Biochemist: A phenylalanine sits between two glycines, a helical turn or so from each, on our target, a YCII-related domain-containing protein from a Chloroflexota bacterium. Facing it is a 66-residue minibinder.

The target is: MVRQRSGSSRSTNVFVDPGCRLSSVPWDSKERQTRRTTVRYMLTFYAIENEWMALPQSEREAGIADIGQWFAEHGRAGKIVEGHRLGRGTKTVRLGRVRKKDLAMVSDGPFIEAKESVGSYAVVEVKDEDEAIAIAKRWPAGGAVEVRPVAD

The starting binder is: MSKKERKKILRNFEFFVQFMPDEFEEGAKQLAKAIKKGDKKEIFKILKKLPKSQQKAFWAFLKEFL

The predicted pose of the binder on its target:
Amino acid sequence: MVRQRSGSSRSTNVFVDPGCRLSSVPWDSKERQTRRTTVRYMLTFYAIENEWMALPQSEREAGIADIGQWFAEHGRAGKIVEGHRLGRGTKTVRLGRVRKKDLAMVSDGPFIEAKESVGSYAVVEVKDEDEAIAIAKRWPAGGAVEVRPVAD
Amino acid sequence: MSKKERKKILRNFEFFVQFMPDEFEEGAKQLAKAIKKGDKKEIFKILKKLPKSQQKAFWAFLKEFL
Repeated sequence: MVRQRSGSSRSTNVFVDPGCRLSSVPWDSKERQTRRTTVRYMLTFYAIENEWMALPQSEREAGIADIGQWFAEHGRAGKIVEGHRLGRGTKTVRLGRVRKKDLAMVSDGPFIEAKESVGSYAVVEVKDEDEAIAIAKRWPAGGAVEVRPVAD
Repeated sequence: MSKKERKKILRNFEFFVQFMPDEFEEGAKQLAKAIKKGDKKEIFKILKKLPKSQQKAFWAFLKEFL
């Protein structure tokens, strides 16, 4: 039962037989009310620790206002589903092999070491990947934004 | 403002507040309460009482809804 694949929403809705398909309404039933024309993406905001606090006060204040406008604009448009700033102190739990009941191991730090770390995330609901990227490009706090589809 | 709209505004405001310096926390709490009630008059009253730097930051968010 394939409702809608993550990724490009454009291609799945433009099939070669466009003219007469009222009978293609899904089966049959309960899914009509749950059909979505949107997809969700997780935006993961990476930053180099403390760059924000290193800014002069006037630049921090301007940056806070810019973040406020980002949330106001996209939140007003109904695009933001959720988000949180994340704390420090990441730990990794390694579970071993799939279905092998290996002993779990806990270590400090993220699974993959990098100069940048995840500082926050948001989930957005958008029409397609291009819209998710456009929203991410407007993030004003610098660093990088990873744009990843939420599987439905 | 509808009840659904106020909930969305409040959720996004609370996410935004997480990026603010600690000195903004009291103003943010007061504004969140007024947003939850949909009380525009109280929102403006609170804004007027805050330091001007805080007014600028909060207004950048709020102007899209008021």

Structural biologist: That is target Phe71, at a site formed by its helix and neighbouring strands and loops. Every structure and binding outcome we discuss is computed, and none is measured in an assay.

Biochemist: Binder Asn12, in helix 1, rests against target Gly75. Does Asn12Phe improve or worsen predicted binding?

Structural biologist: It worsens it. The mutant has no reliable placement on the target. A rigid ring may be too bulky so close to the target's backbone.

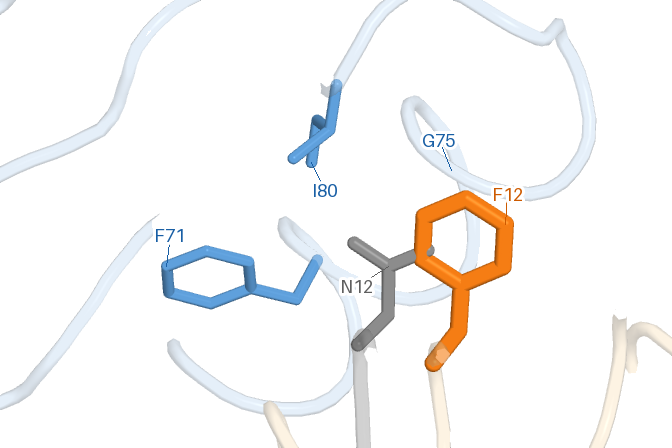
Asn12Phe near target Phe71, Gly75 and Ile80, with the old side chain gray, the new one orange and target residues blue. The close-ups each come from a single predicted structure, whose polar contacts are dashed; only those that persist from model to model count as bonds in the text.

Biochemist: Binder Phe19 contacts target Ile67, Phe71, Ser120 and Trp139. Does Phe19Tyr damage the interface?

Structural biologist: No, predicted binding holds about level, and the parent sequence stays. Tyrosine keeps those contacts and hydrogen-bonds to Ser120, which perhaps only repays the cost of taking its hydroxyl out of water.

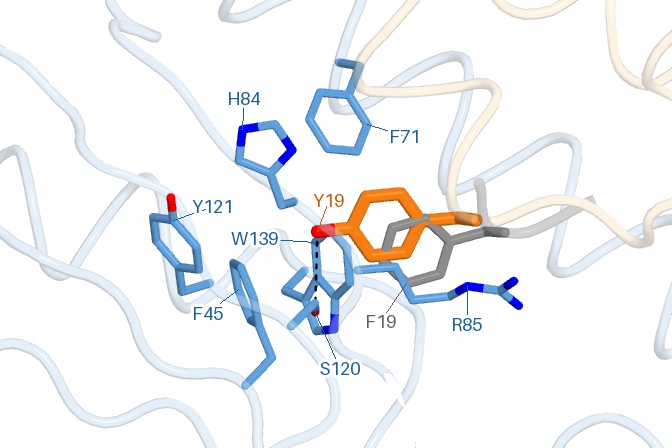
Phe19Tyr with target Phe71, Arg85, Ser120 and Trp139.

Biochemist: Binder Phe16 lies across target Ile64, Ile67, Gly68 and Phe71. Does Phe16Asp leave binding better or worse?

Structural biologist: Worse, in the prediction, with no dependable binding position. Aspartate probably covers too little of this hydrophobic patch, and brings a charge that is costly to bury.

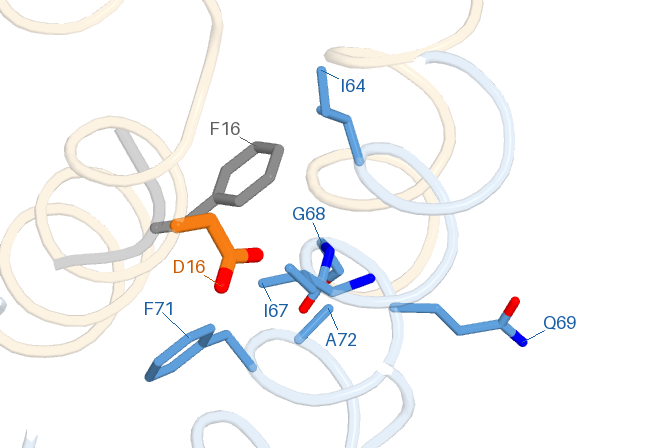
Phe16Asp laid onto the earlier design's pose, with target Ile64, Ile67, Gly68 and Phe71.

Biochemist: Back to binder Asn12, against target Gly75. Would Asn12Ile bind more weakly or more strongly than the parent sequence?

Structural biologist: Far more strongly, by prediction, so this mutant becomes the parent sequence. Isoleucine reaches target Phe71 as well as Gly75. Elsewhere, binder Gln18 gains a hydrogen bond to the backbone of target Gly83, and binder Ser53 meets target Glu61. Since phenylalanine fares poorly here, the spot seems to suit a compact hydrophobic group.

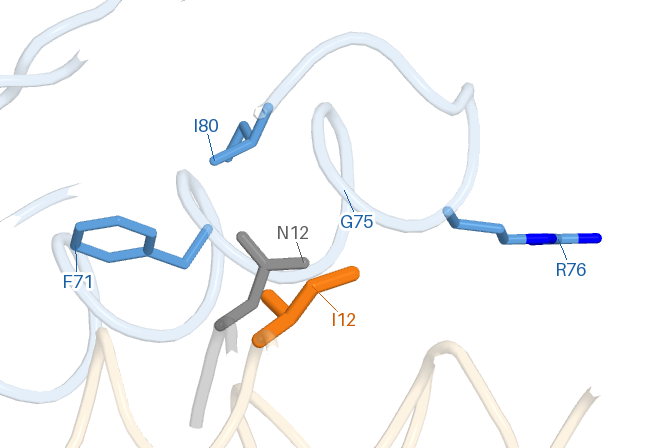
Asn12Ile with target Phe71, Gly75, Arg76 and Ile80.

Biochemist: Binder Phe15 now touches target Phe71, Ile80, Glu82 and Gly83. Is Phe15Arg enhancing, neutral or detrimental?

Structural biologist: Strongly detrimental to predicted affinity. Arginine keeps Phe71 and Glu82 and hydrogen-bonds to the backbone of target Val81, but gives up Ile80 and Gly83. Binder Arg11 and Gln18 lose their bonds to the target backbone, and binder Phe16 loses target Ile64. A flexible, charged chain is probably a poor substitute for a flat ring here.

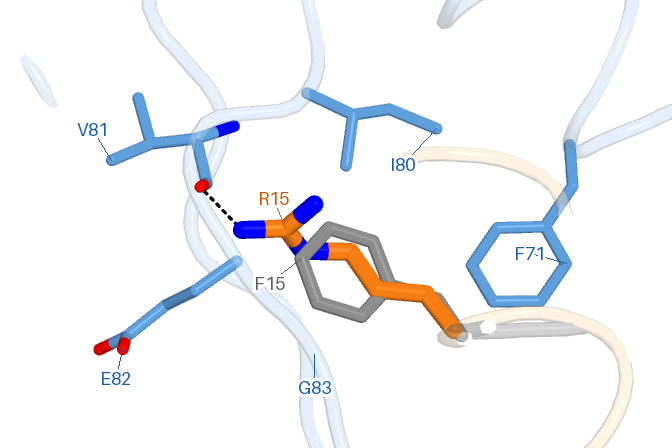
Phe15Arg with target Phe71, Ile80, Val81, Glu82 and Gly83.

Biochemist: In helix 4, binder Phe65 leans on target Ala72 and Arg76. How do you rate Phe65His?

Structural biologist: Most likely very harmful. The modelled complex has no trustworthy arrangement. The smaller, more polar ring may cover the alanine and the arginine's hydrocarbon stem less well.

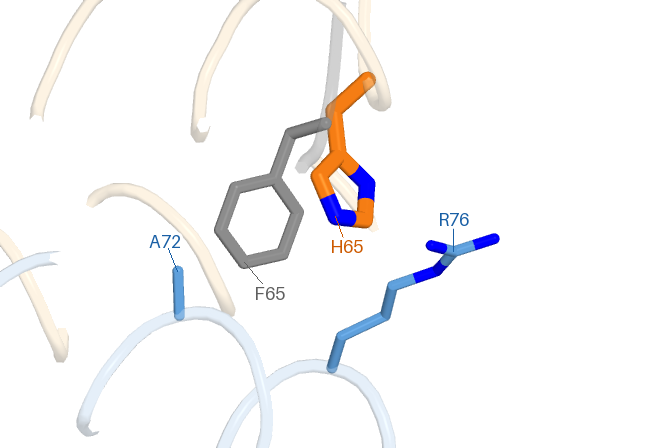
Phe65His laid onto the earlier design's pose, with target Ala72 and Arg76.

Biochemist: Binder Phe61 sits over target Gly68, Phe71 and Ala72. Does Phe61Leu improve or worsen binding?

Structural biologist: It greatly worsens predicted binding, leaving the binder's position uncertain. Leucine is hydrophobic too, so shape probably matters: glycine and alanine leave a shallow surface on which a ring can lie flat.

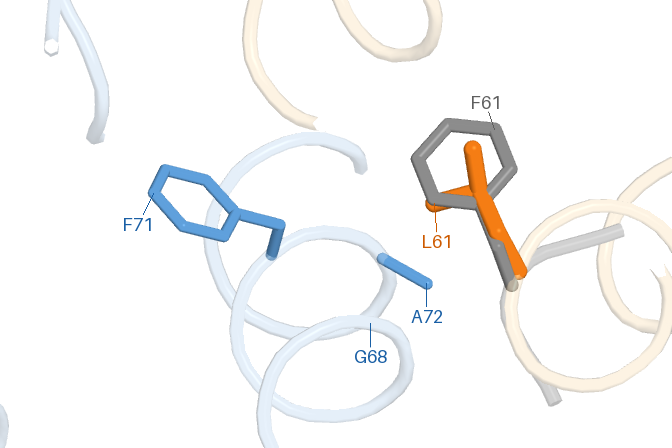
Phe61Leu with target Gly68, Phe71 and Ala72.

Biochemist: Binder Pro21, in the loop after helix 1, touches target Ile64. Does Pro21Gln damage the interface?

Structural biologist: Yes, predicted binding suffers badly, and no convincing complex emerges. Proline offers a nonpolar surface and restrains the loop, and either loss could be responsible.

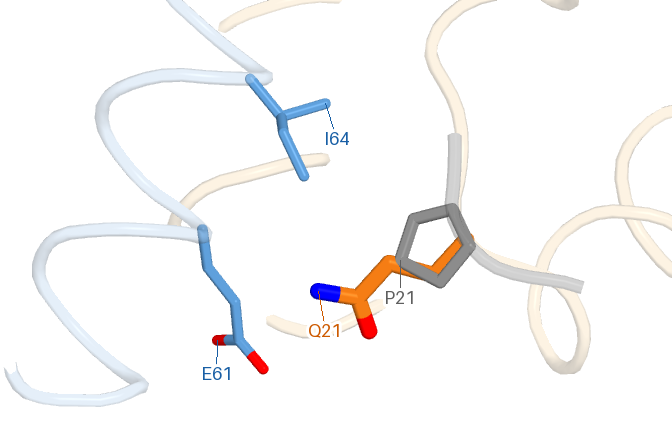
Pro21Gln with target Glu61 and Ile64.

Biochemist: Take binder Phe65 again, on target Ala72 and Arg76. Is binding better or worse with Phe65Tyr?

Structural biologist: Worse, as computed. Tyrosine keeps both contacts and hydrogen-bonds to both residues' backbones, but binder Lys8 loses its bond to the Arg76 backbone, and binder Gln18 its bond to target Gly83. Taken with histidine, this suggests a preference for a wholly nonpolar ring.

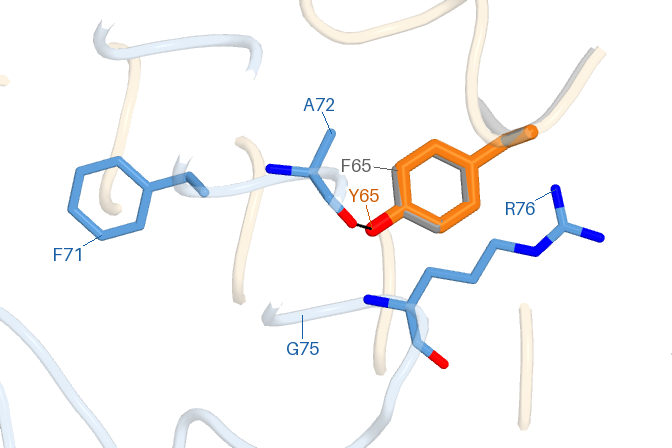
Phe65Tyr with target Phe71, Ala72, Gly75 and Arg76.

Biochemist: With Ile12 in the binder, its Phe19 touches target Arg85 besides Ile67, Phe71, Ser120 and Trp139. Would Phe19Tyr bind more weakly or more strongly on this parent sequence?

Structural biologist: More weakly, the prediction says. The Ser120 hydrogen bond forms again, but the Arg85 contact goes, as does binder Gln18's bond to target Gly83. The starting design has neither to lose, which may be why the same mutation is neutral there.

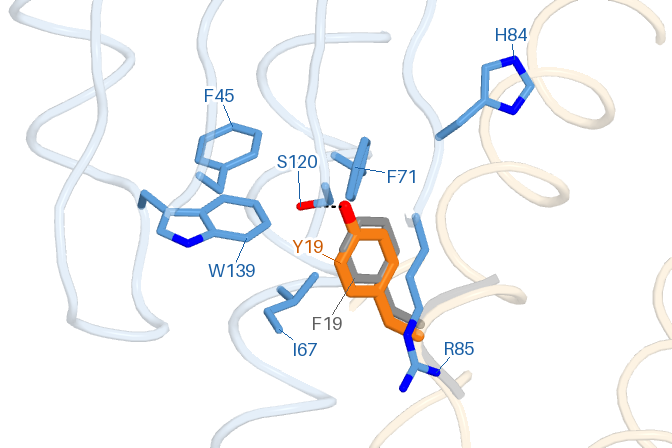
Phe19Tyr with target Ile67, Phe71, Arg85, Ser120 and Trp139.

Biochemist: How would you classify Phe61Pro, replacing the binder's ring over target Gly68, Phe71 and Ala72?

Structural biologist: As highly detrimental to modelled affinity. The mutant cannot be placed with confidence. Proline removes the flat ring and may also distort helix 4.

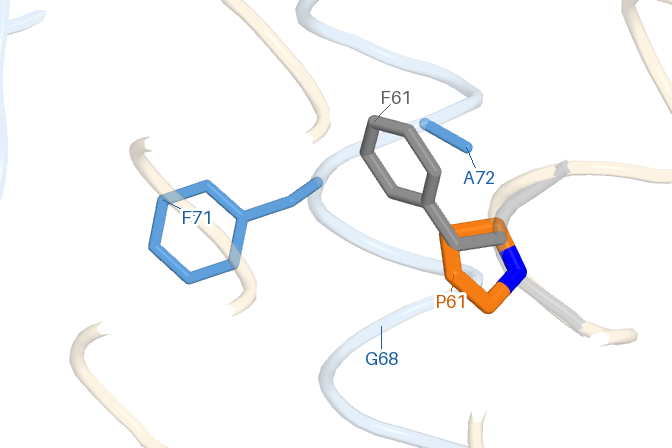
Phe61Pro with target Gly68, Phe71 and Ala72.

Biochemist: And how do you rate Phe61Trp, facing those same target residues?

Structural biologist: Very harmful, by prediction, again without a reliable bound arrangement. Tryptophan is aromatic but probably too large. Together with leucine and proline, it points to a close fit for phenylalanine's size and shape.

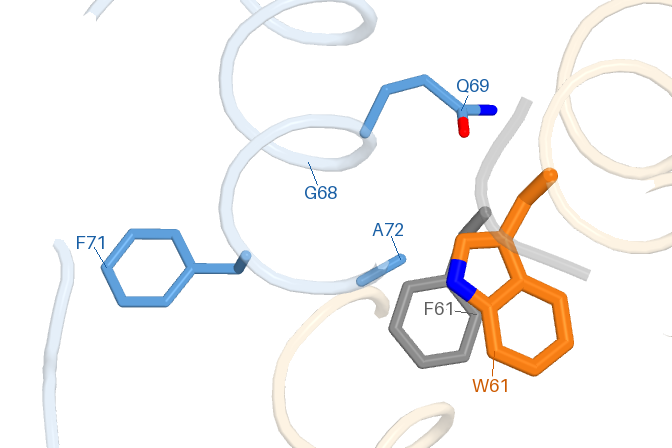
Phe61Trp with target Gly68, Gln69, Phe71 and Ala72.

Biochemist: Binder Lys56, in helix 4, only grazes target Ala62 and Ala65. Does Lys56Val improve or worsen binding?

Structural biologist: It worsens predicted binding. Valine just brushes Ala65, and such faint contacts don't explain the result.

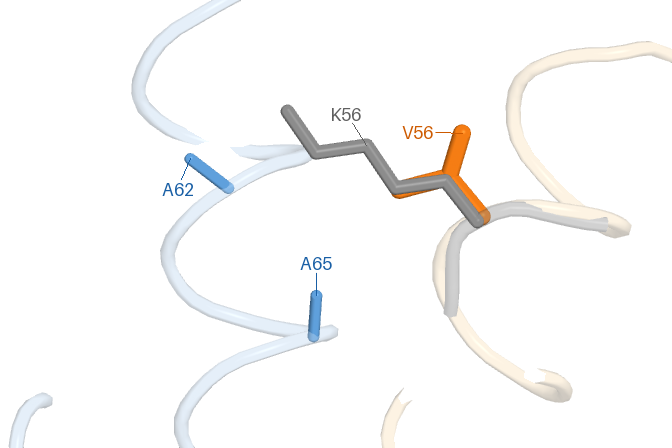
Lys56Val with target Ala62 and Ala65.

Biochemist: Binder Gln18 hydrogen-bonds to the backbone of target Gly83, in a strand. Does Gln18Met damage the interface?

Structural biologist: Yes, binding is expected to suffer severely. Methionine lies against target His84 and its backbone bonds to target Arg85, but the Gly83 bond is gone, along with binder Lys8's bond to target Arg76. The exposed strand backbone probably needs a polar partner such as glutamine's amide.

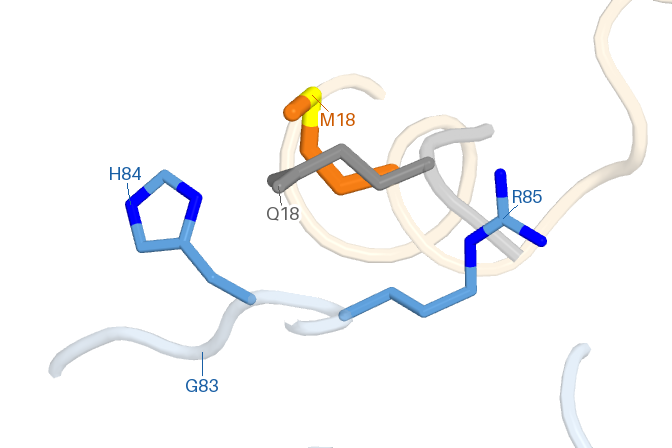
Gln18Met with target Gly83, His84 and Arg85.

Biochemist: Binder Phe16 still spans target Ile64, Ile67, Gly68 and Phe71. Is binding better or worse with Phe16Gly?

Structural biologist: Far worse, as modelled. Glycine makes only glancing contact with Phe71. Binder Phe61 also loses Phe71, and binder Arg11 its bond to the backbone of target Val81. As with aspartate, the likely problem is lost hydrophobic cover, and glycine may loosen helix 1 too.

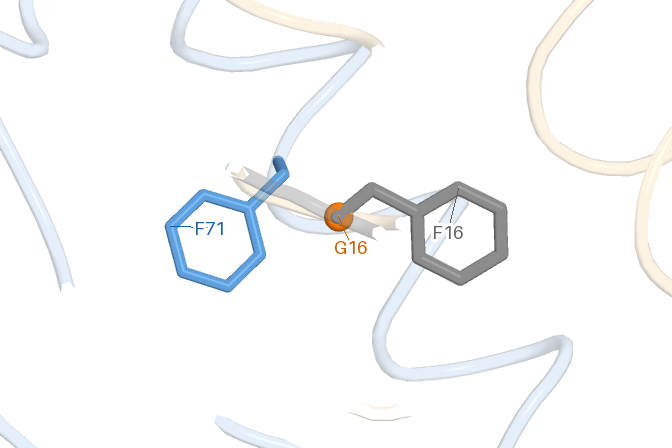
Phe16Gly near target Phe71, with the old binder laid onto the new pose.

Biochemist: Binder Glu64, in helix 4, touches target Ala72, hydrogen-bonds to Gln69 and forms a salt bridge with Arg76. Would Glu64Val bind more weakly or more strongly?

Structural biologist: More strongly, by prediction, and it becomes the parent sequence. Valine nestles against target Ala72, Glu73 and Arg76, and its backbone hydrogen-bonds to Arg76, although binder Phe61 loses touch with target Phe71. Close nonpolar contact may be worth more here than polar bonds that compete with water.

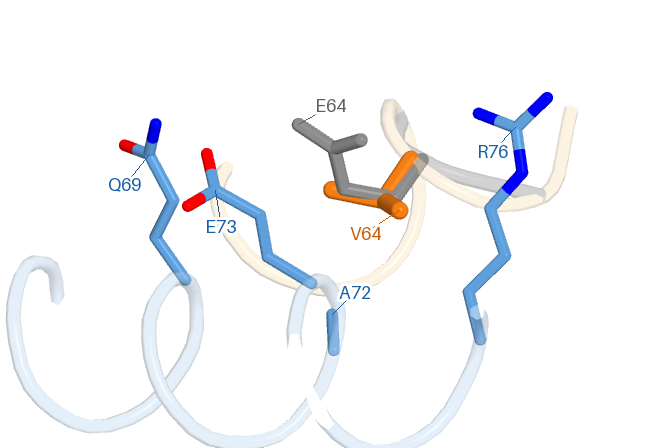
Glu64Val with target Gln69, Ala72, Glu73 and Arg76.

Biochemist: Which design comes out best overall?

Structural biologist: Asn12Ile+Glu64Val, which has a confidently modelled interface and is predicted to bind far better than the starting binder.

Its sequence is: MSKKERKKILRIFEFFVQFMPDEFEEGAKQLAKAIKKGDKKEIFKILKKLPKSQQKAFWAFLKVFL

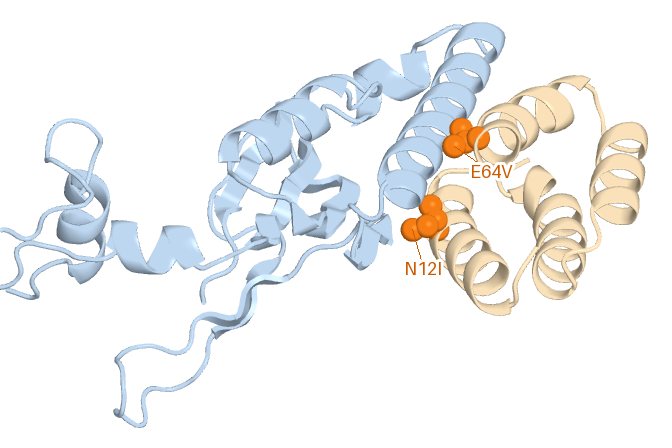
The final complex, with the target pale blue, the binder pale orange and the side chains that differ from the start as orange spheres.

Biochemist: So what does this target want from a binder?

Structural biologist: The predictions favor hydrophobic cover around target Phe71. From helix 1, that means a compact isoleucine at binder position 12 and phenylalanines at 15, 16 and 19, followed by Pro21 against target Ile64. From helix 4, they favor Phe61 over target Gly68 and Ala72, with Val64 and Phe65 against Ala72 and Arg76.

Around that core, they favor polar side chains that reach the target's backbone: binder Gln18 to Gly83 and Arg85, Arg11 to Val81, and Lys8 to Gly75 and Arg76, though the arginine and lysine are untested by mutation.

They disfavor charged or tiny residues in the aromatic core, oversized rings at binder positions 12 and 61, more polar rings at 65, methionine at 18 and valine at 56. Tyrosine at 19 is at best neutral. A new hydrogen bond is not in itself a predicted gain, especially when contacts elsewhere disappear with its arrival.